Mutating a minibinder against a bacterial nucleotidyltransferase domain-containing protein

Our target was a bacterial nucleotidyltransferase domain-containing protein.

Target sequence: MKDTGLSVATINILVEAFSKYPEIDDVILYGSRAKGNYTSRSDIDLVVKGIISRHIISKILLDLDDSDILYSVDLQSYNDLKNQELIDHIDRVGIVLYKK

Starting binder, 73 residues: MTEKEKAVLEILKRDKGPEEAERIMNFIMRRPRYAAELQTLDSYTRAQNFADVAVLRFEREEAEGGGADAENN

Computed backbone of the complex, before any changes:
């Protein structure tokens, strides 16, 4: 895996949380951790592909809030993205963290 | 009230109405971890997600103990 600054333990917490939701097809890391220019305080920027509602997003985030994860997680639905530059970035350099 | 606090409160008012929004905001602000996280919010999407999670956490805690508190106090 590219250097994202995320430990195996952190990845396992994320994957476990995503695996509870059959609505999820893929989860893709983007932003500084995908580009490799992160700091120790960088968020985990994630986009979710699938039939994803706002309520599913909030349930995933609650599960992560209840976990031992050390980072702030930003989670959006791919289908809700409006910024074409962000979409292009994700499509080019995004790192798949979870696939159903 | 900070601008970030105002933004979260407005989302809560829109979604839950003013009375419930005040109760949820008080719940947030009484918890140092959540109050601190609120001050880090830097986009509308993050404020929306924060508010949605806060509603879920508030409703979970109300279900666990809210009925007895309401009757006794």

Every structure and outcome here was computed, and none was measured at the bench.

Trial 1. We began with Y34V, in the binder's third helix, where the tyrosine had no steady contact with the target. The mutation rendered the binder neither more nor less potent in predicted binding. Valine made no lasting contact either, so the ring seemed dispensable. The starting design remained the baseline.

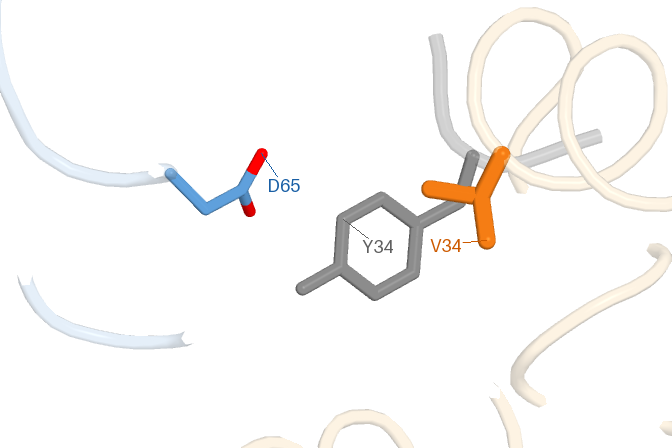
Y34V with target D65, showing the old side chain in gray, the new one in orange and the target in blue. Only one of the repeated predictions is pictured each time, with dashes for its possible hydrogen bonds; the description keeps to bonds found in a majority of the models.

Trial 2. Next came R57K, in the fourth helix, where the arginine formed a salt bridge with target D66. When we made this mutation, predicted binding went up. Lysine paired with target D65 instead, and packed against both D65 and L62. Its slim, flexible chain probably suited a spot where a hydrophobic residue lay beside acidic ones. R57K was carried forward as the new baseline.

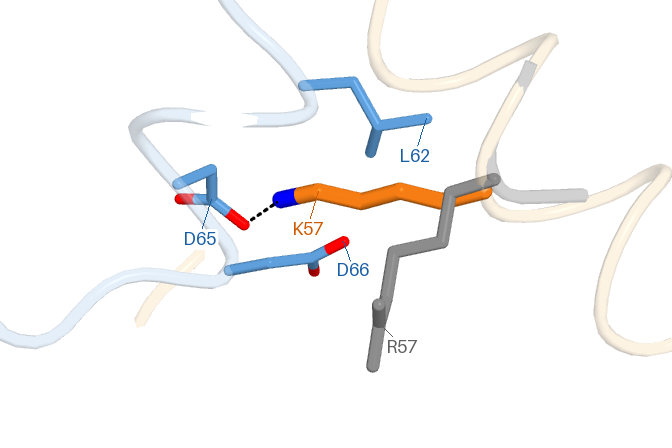
R57K with target L62, D65 and D66.

Trial 3. D15E lengthened an acid in the first helix that formed a salt bridge with target R54. Predicted binding worsened. Glutamate still made the bridge, so the contacts alone did not explain the loss. Perhaps the longer side chain fitted the space less comfortably. We kept D15.

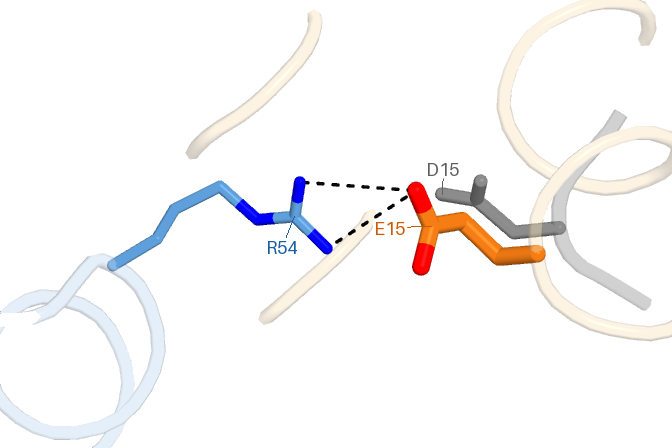
D15E with target R54.

Trial 4. R46Q removed a positive charge from the fourth helix. That arginine had formed salt bridges with the target's acidic cluster of D43, D45 and D74, and had packed against D74. Applied to the baseline, the mutation was predicted to be neutral for binding. Glutamine gave up the bridges but made a hydrogen bond to D74, which suggested that a polar contact could suffice here. The baseline stood.

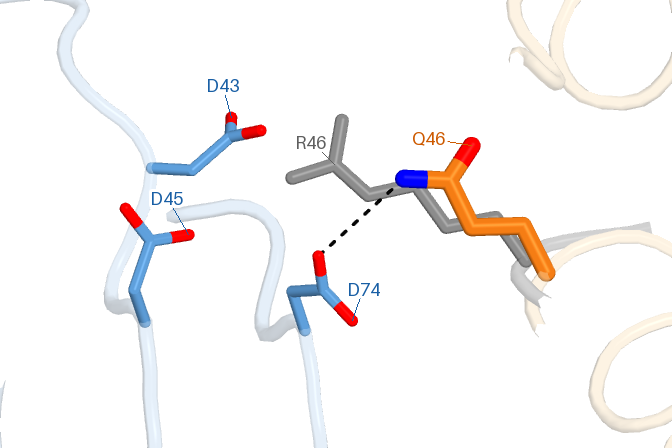
R46Q with target D43, D45 and D74.

Trial 5. R46D reversed the charge of that same arginine, facing the same acidic cluster. The computed verdict was strongly destabilizing for binding. The variant could not be placed on the target with any confidence, so we had no reliable contacts to read. The likely cause was repulsion, with an aspartate presented to a patch of aspartates. We kept R46.

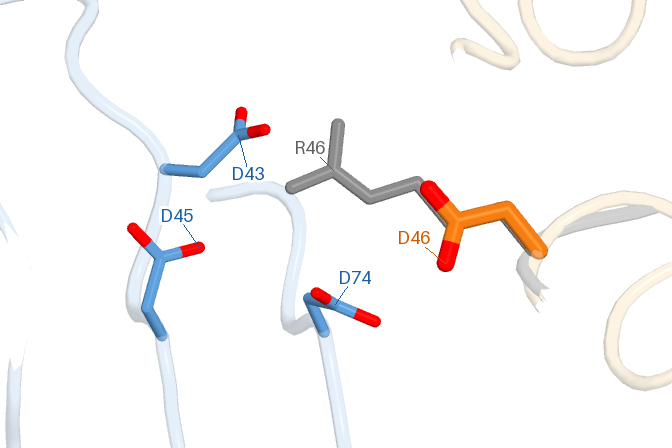
R46D laid onto the baseline's pose, with target D43, D45 and D74.

Trial 6. Q48Y put an aromatic ring in the fourth helix, where glutamine packed against target R54. It rendered the binder far less potent in predicted binding. Tyrosine also packed against R54, so the contacts offered no clear explanation. A broad, rigid ring may have been awkward beside an arginine that also paired with binder D15 and D52. Q48 stayed.

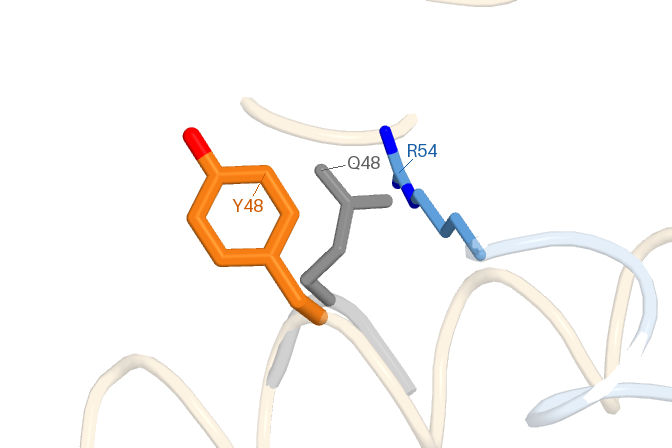
Q48Y with target R54.

Trial 7. With D15W we returned to the first-helix aspartate that bridged to target R54. When we made this mutation, predicted binding went down sharply. Tryptophan lay against R54 but could not form the salt bridge. Binder R14 also ceased to sit near R54, and easing that like-charge encounter evidently did not compensate. The position seemed to need both negative charge and a short side chain, and D15 stayed.

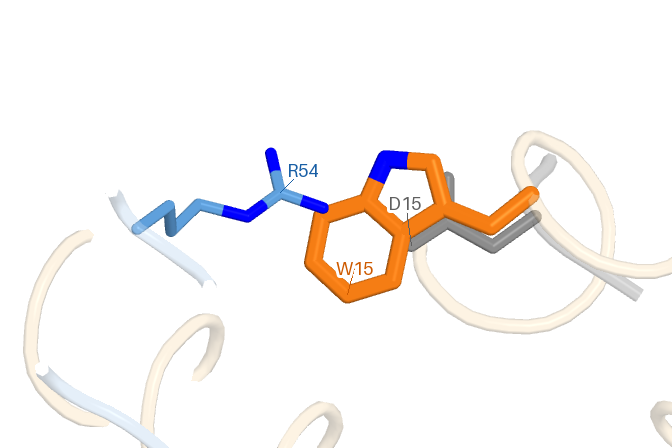
D15W with target R54.

Trial 8. Q48R placed a positive charge where the binder's glutamine packed against target R54. Predicted binding held about level. The new arginine kept the packing, although it brought like charges close together. Since tyrosine had fared so much worse, flexibility probably mattered more here than charge. The baseline did not change.

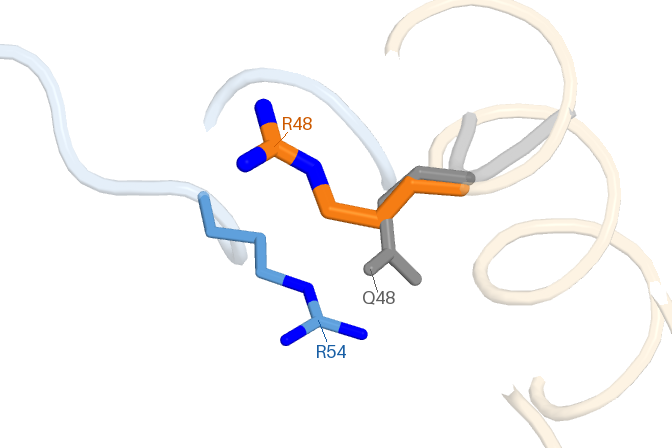
Q48R with target R54.

Trial 9. N49L exchanged an amide in the fourth helix for a hydrocarbon of similar size. The asparagine had packed against target L61 and made a hydrogen bond to the backbone of target L75. This mutation was predicted to be highly detrimental to binding. Leucine lost both contacts and leaned on target R54 and I57 instead. Nearby, binder T45 lost its packing with target Q76, and binder R46 its bridge to target D45. The backbone hydrogen bond, which a leucine side chain cannot make, had probably held this stretch of helix in place. We kept N49.

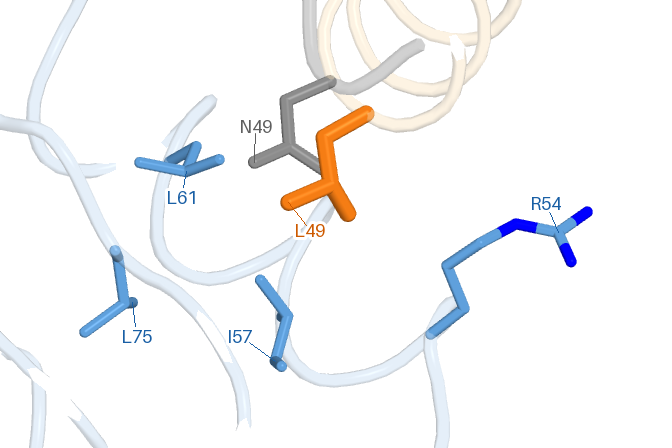
N49L with target R54, I57, L61 and L75.

Trial 10. L56Q introduced a polar side chain further along the fourth helix, where leucine packed against S58, K59 and L62 on a target helix. The computed verdict was a large destabilization of binding. Glutamine made hydrogen bonds to S58, including its backbone, and still touched L62, but no longer K59. Packing on target S58 was also gained by binder D52 and lost by binder V53. The new hydrogen bonds apparently could not replace leucine's close hydrophobic fit, and L56 stayed.

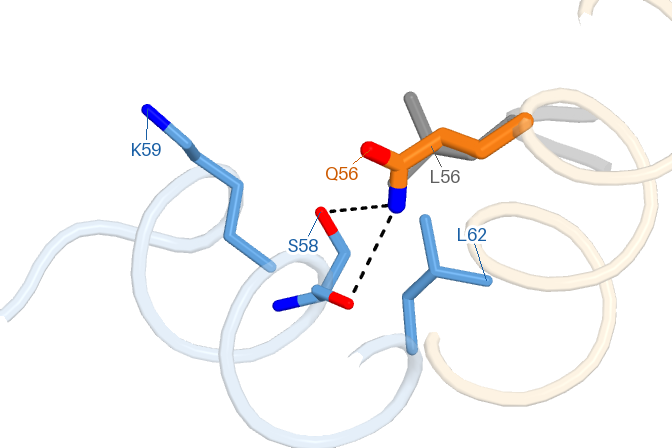
L56Q with target S58, K59 and L62.

Trial 11. R46K offered a different positive side chain in place of the arginine that bridged to target D43, D45 and D74. It left the binder about as potent as before in predicted binding. Lysine packed against D74 without forming salt bridges. Together with glutamine and aspartate, this suggested that the bridges were optional, provided the side chain did not repel the cluster. The baseline kept R46.

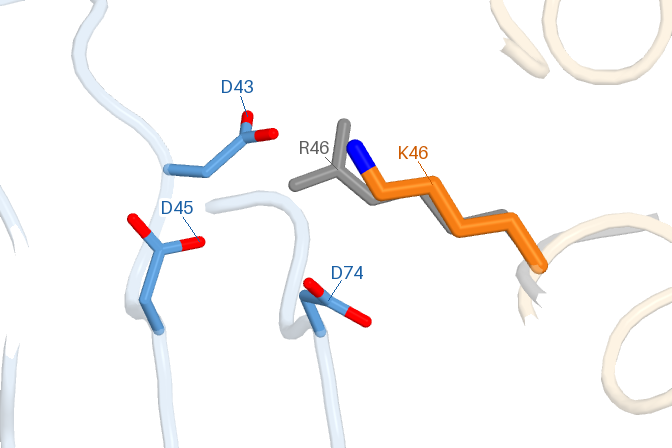
R46K with target D43, D45 and D74.

Trial 12. D15Y set a tyrosine in place of the binder aspartate paired with target R54. When we made this mutation, predicted binding fell steeply. Tyrosine only grazed R54, and binder R14 again lost its proximity to that residue. Both aromatics had thus removed the salt bridge and cost a great deal, while glutamate had kept it and cost less. The charge pair looked important, and we retained D15.

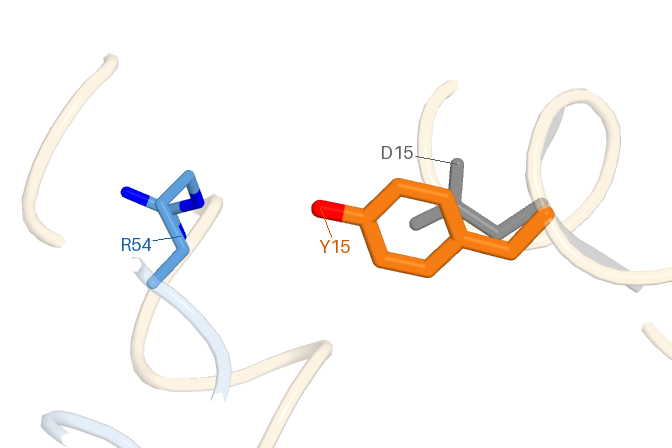
D15Y with target R54.

Trial 13. L56F enlarged the binder leucine that packed against target S58, K59 and L62, while keeping it hydrophobic. Predicted binding worsened greatly. Phenylalanine kept those partners and reached target H55 too, while binder D52 gained a hydrogen bond to target S58. The added contacts did not explain the loss. With glutamine also disfavored, the site probably needed leucine's shape as well as its hydrophobicity. L56 stayed.

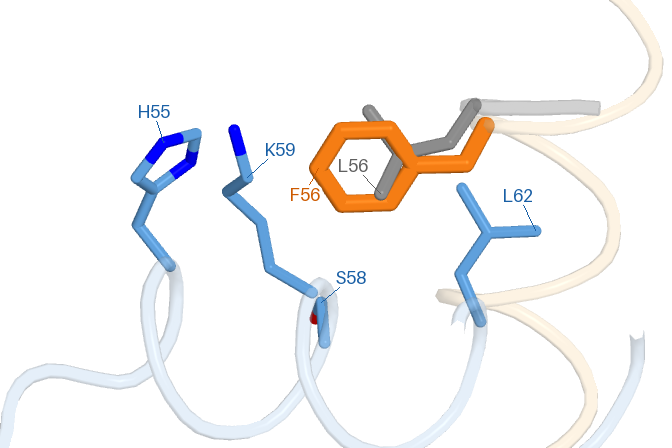
L56F with target H55, S58, K59 and L62.

Trial 14. I11M changed an isoleucine in the first helix that had no steady contact with the target. Applied to the baseline, it was predicted to be beneficial for binding. Methionine made no lasting contact either, so the interface gave no direct explanation. It may have adjusted packing within the binder, a helical turn from D15, but that was only a guess. I11M joined R57K in the new baseline.

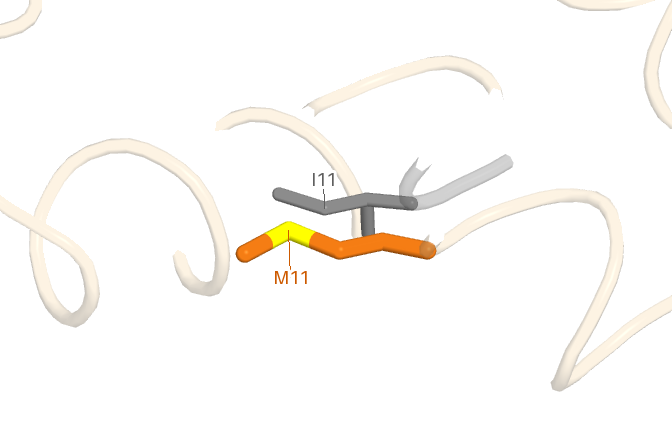
I11M, with no target residue close enough to draw.

Trial 15. N72T altered an asparagine near the binder's C-terminus, also without steady target contact. The computed verdict was neutral for binding. Threonine likewise stayed off the target, so the swap probably had little to act on. We did not carry it forward.

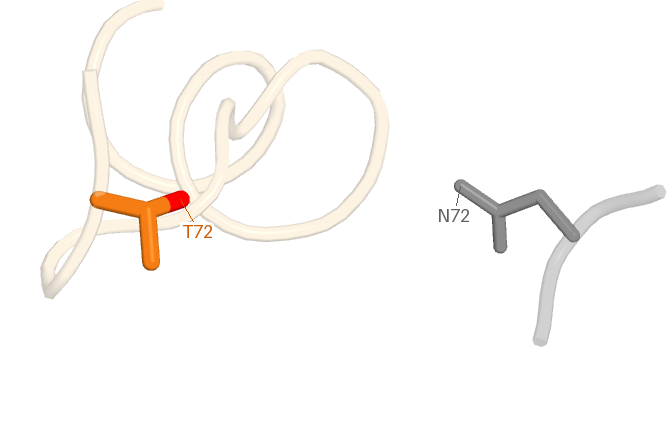
N72T, with the old binder laid onto the new pose and no target residue close enough to draw.

Trial 16. E61V removed a negative charge from the fourth helix, at a position with no steady target contact. It rendered the binder neither more nor less potent in predicted binding. Valine found no target partner either, suggesting that this charge contributed little to the interface. The baseline stood.

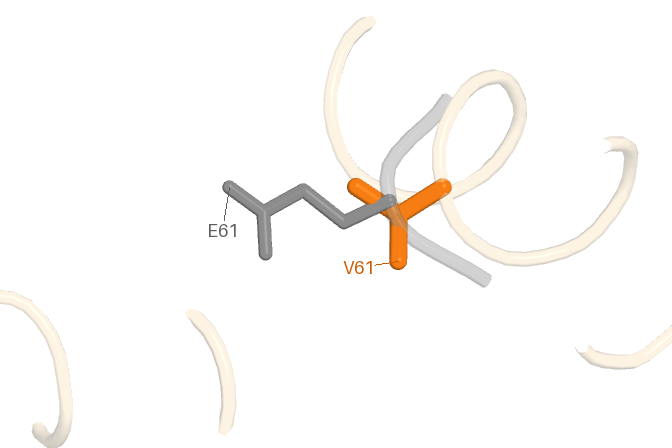
E61V, with no target residue close enough to draw.

The best design overall was therefore I11M+R57K. It was predicted to bind better than the start, and its interface was modelled with confidence.

Final sequence: MTEKEKAVLEMLKRDKGPEEAERIMNFIMRRPRYAAELQTLDSYTRAQNFADVAVLKFEREEAEGGGADAENN

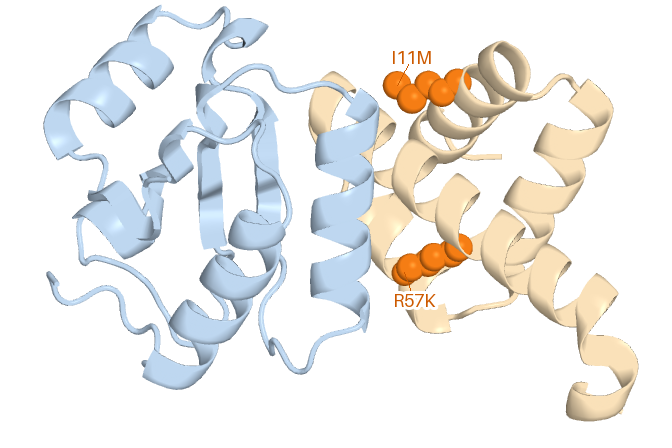
The final complex, with the target in pale blue, the binder in pale orange and the side chains of I11M+R57K as orange spheres.

So what did this target want from a binder? The predictions favored an interface carried mainly by the fourth helix, with hydrophobic packing in the middle and charge pairs around it. Binder V53 and L56 covered the target's helical surface around S58 and L62, and position 56 preferred leucine to a polar amide or an aromatic ring. Position 49 favored asparagine, with its hydrogen bond to the target's L75 backbone, over leucine.

Target R54 was met by binder D15 and D52. Position 15 favored the short acid, while neighboring position 48 accepted flexible glutamine or arginine. Target D65 and D66 were met by binder R33, K57 and R60, with lysine preferred to arginine at 57. Binder R46 bridged only to target D74 in the final model, and glutamine or lysine served about as well. Away from the interface, methionine was favored at 11, and the swaps at 34, 61 and 72 made little difference.

The predictions argued most strongly against an acid at binder position 46, the aromatics tried at 15, 48 and 56, and giving up either the hydrogen bond at 49 or the leucine at 56. V53, D52, R33 and R60 were never mutated, so their roles rested on modelled contacts alone.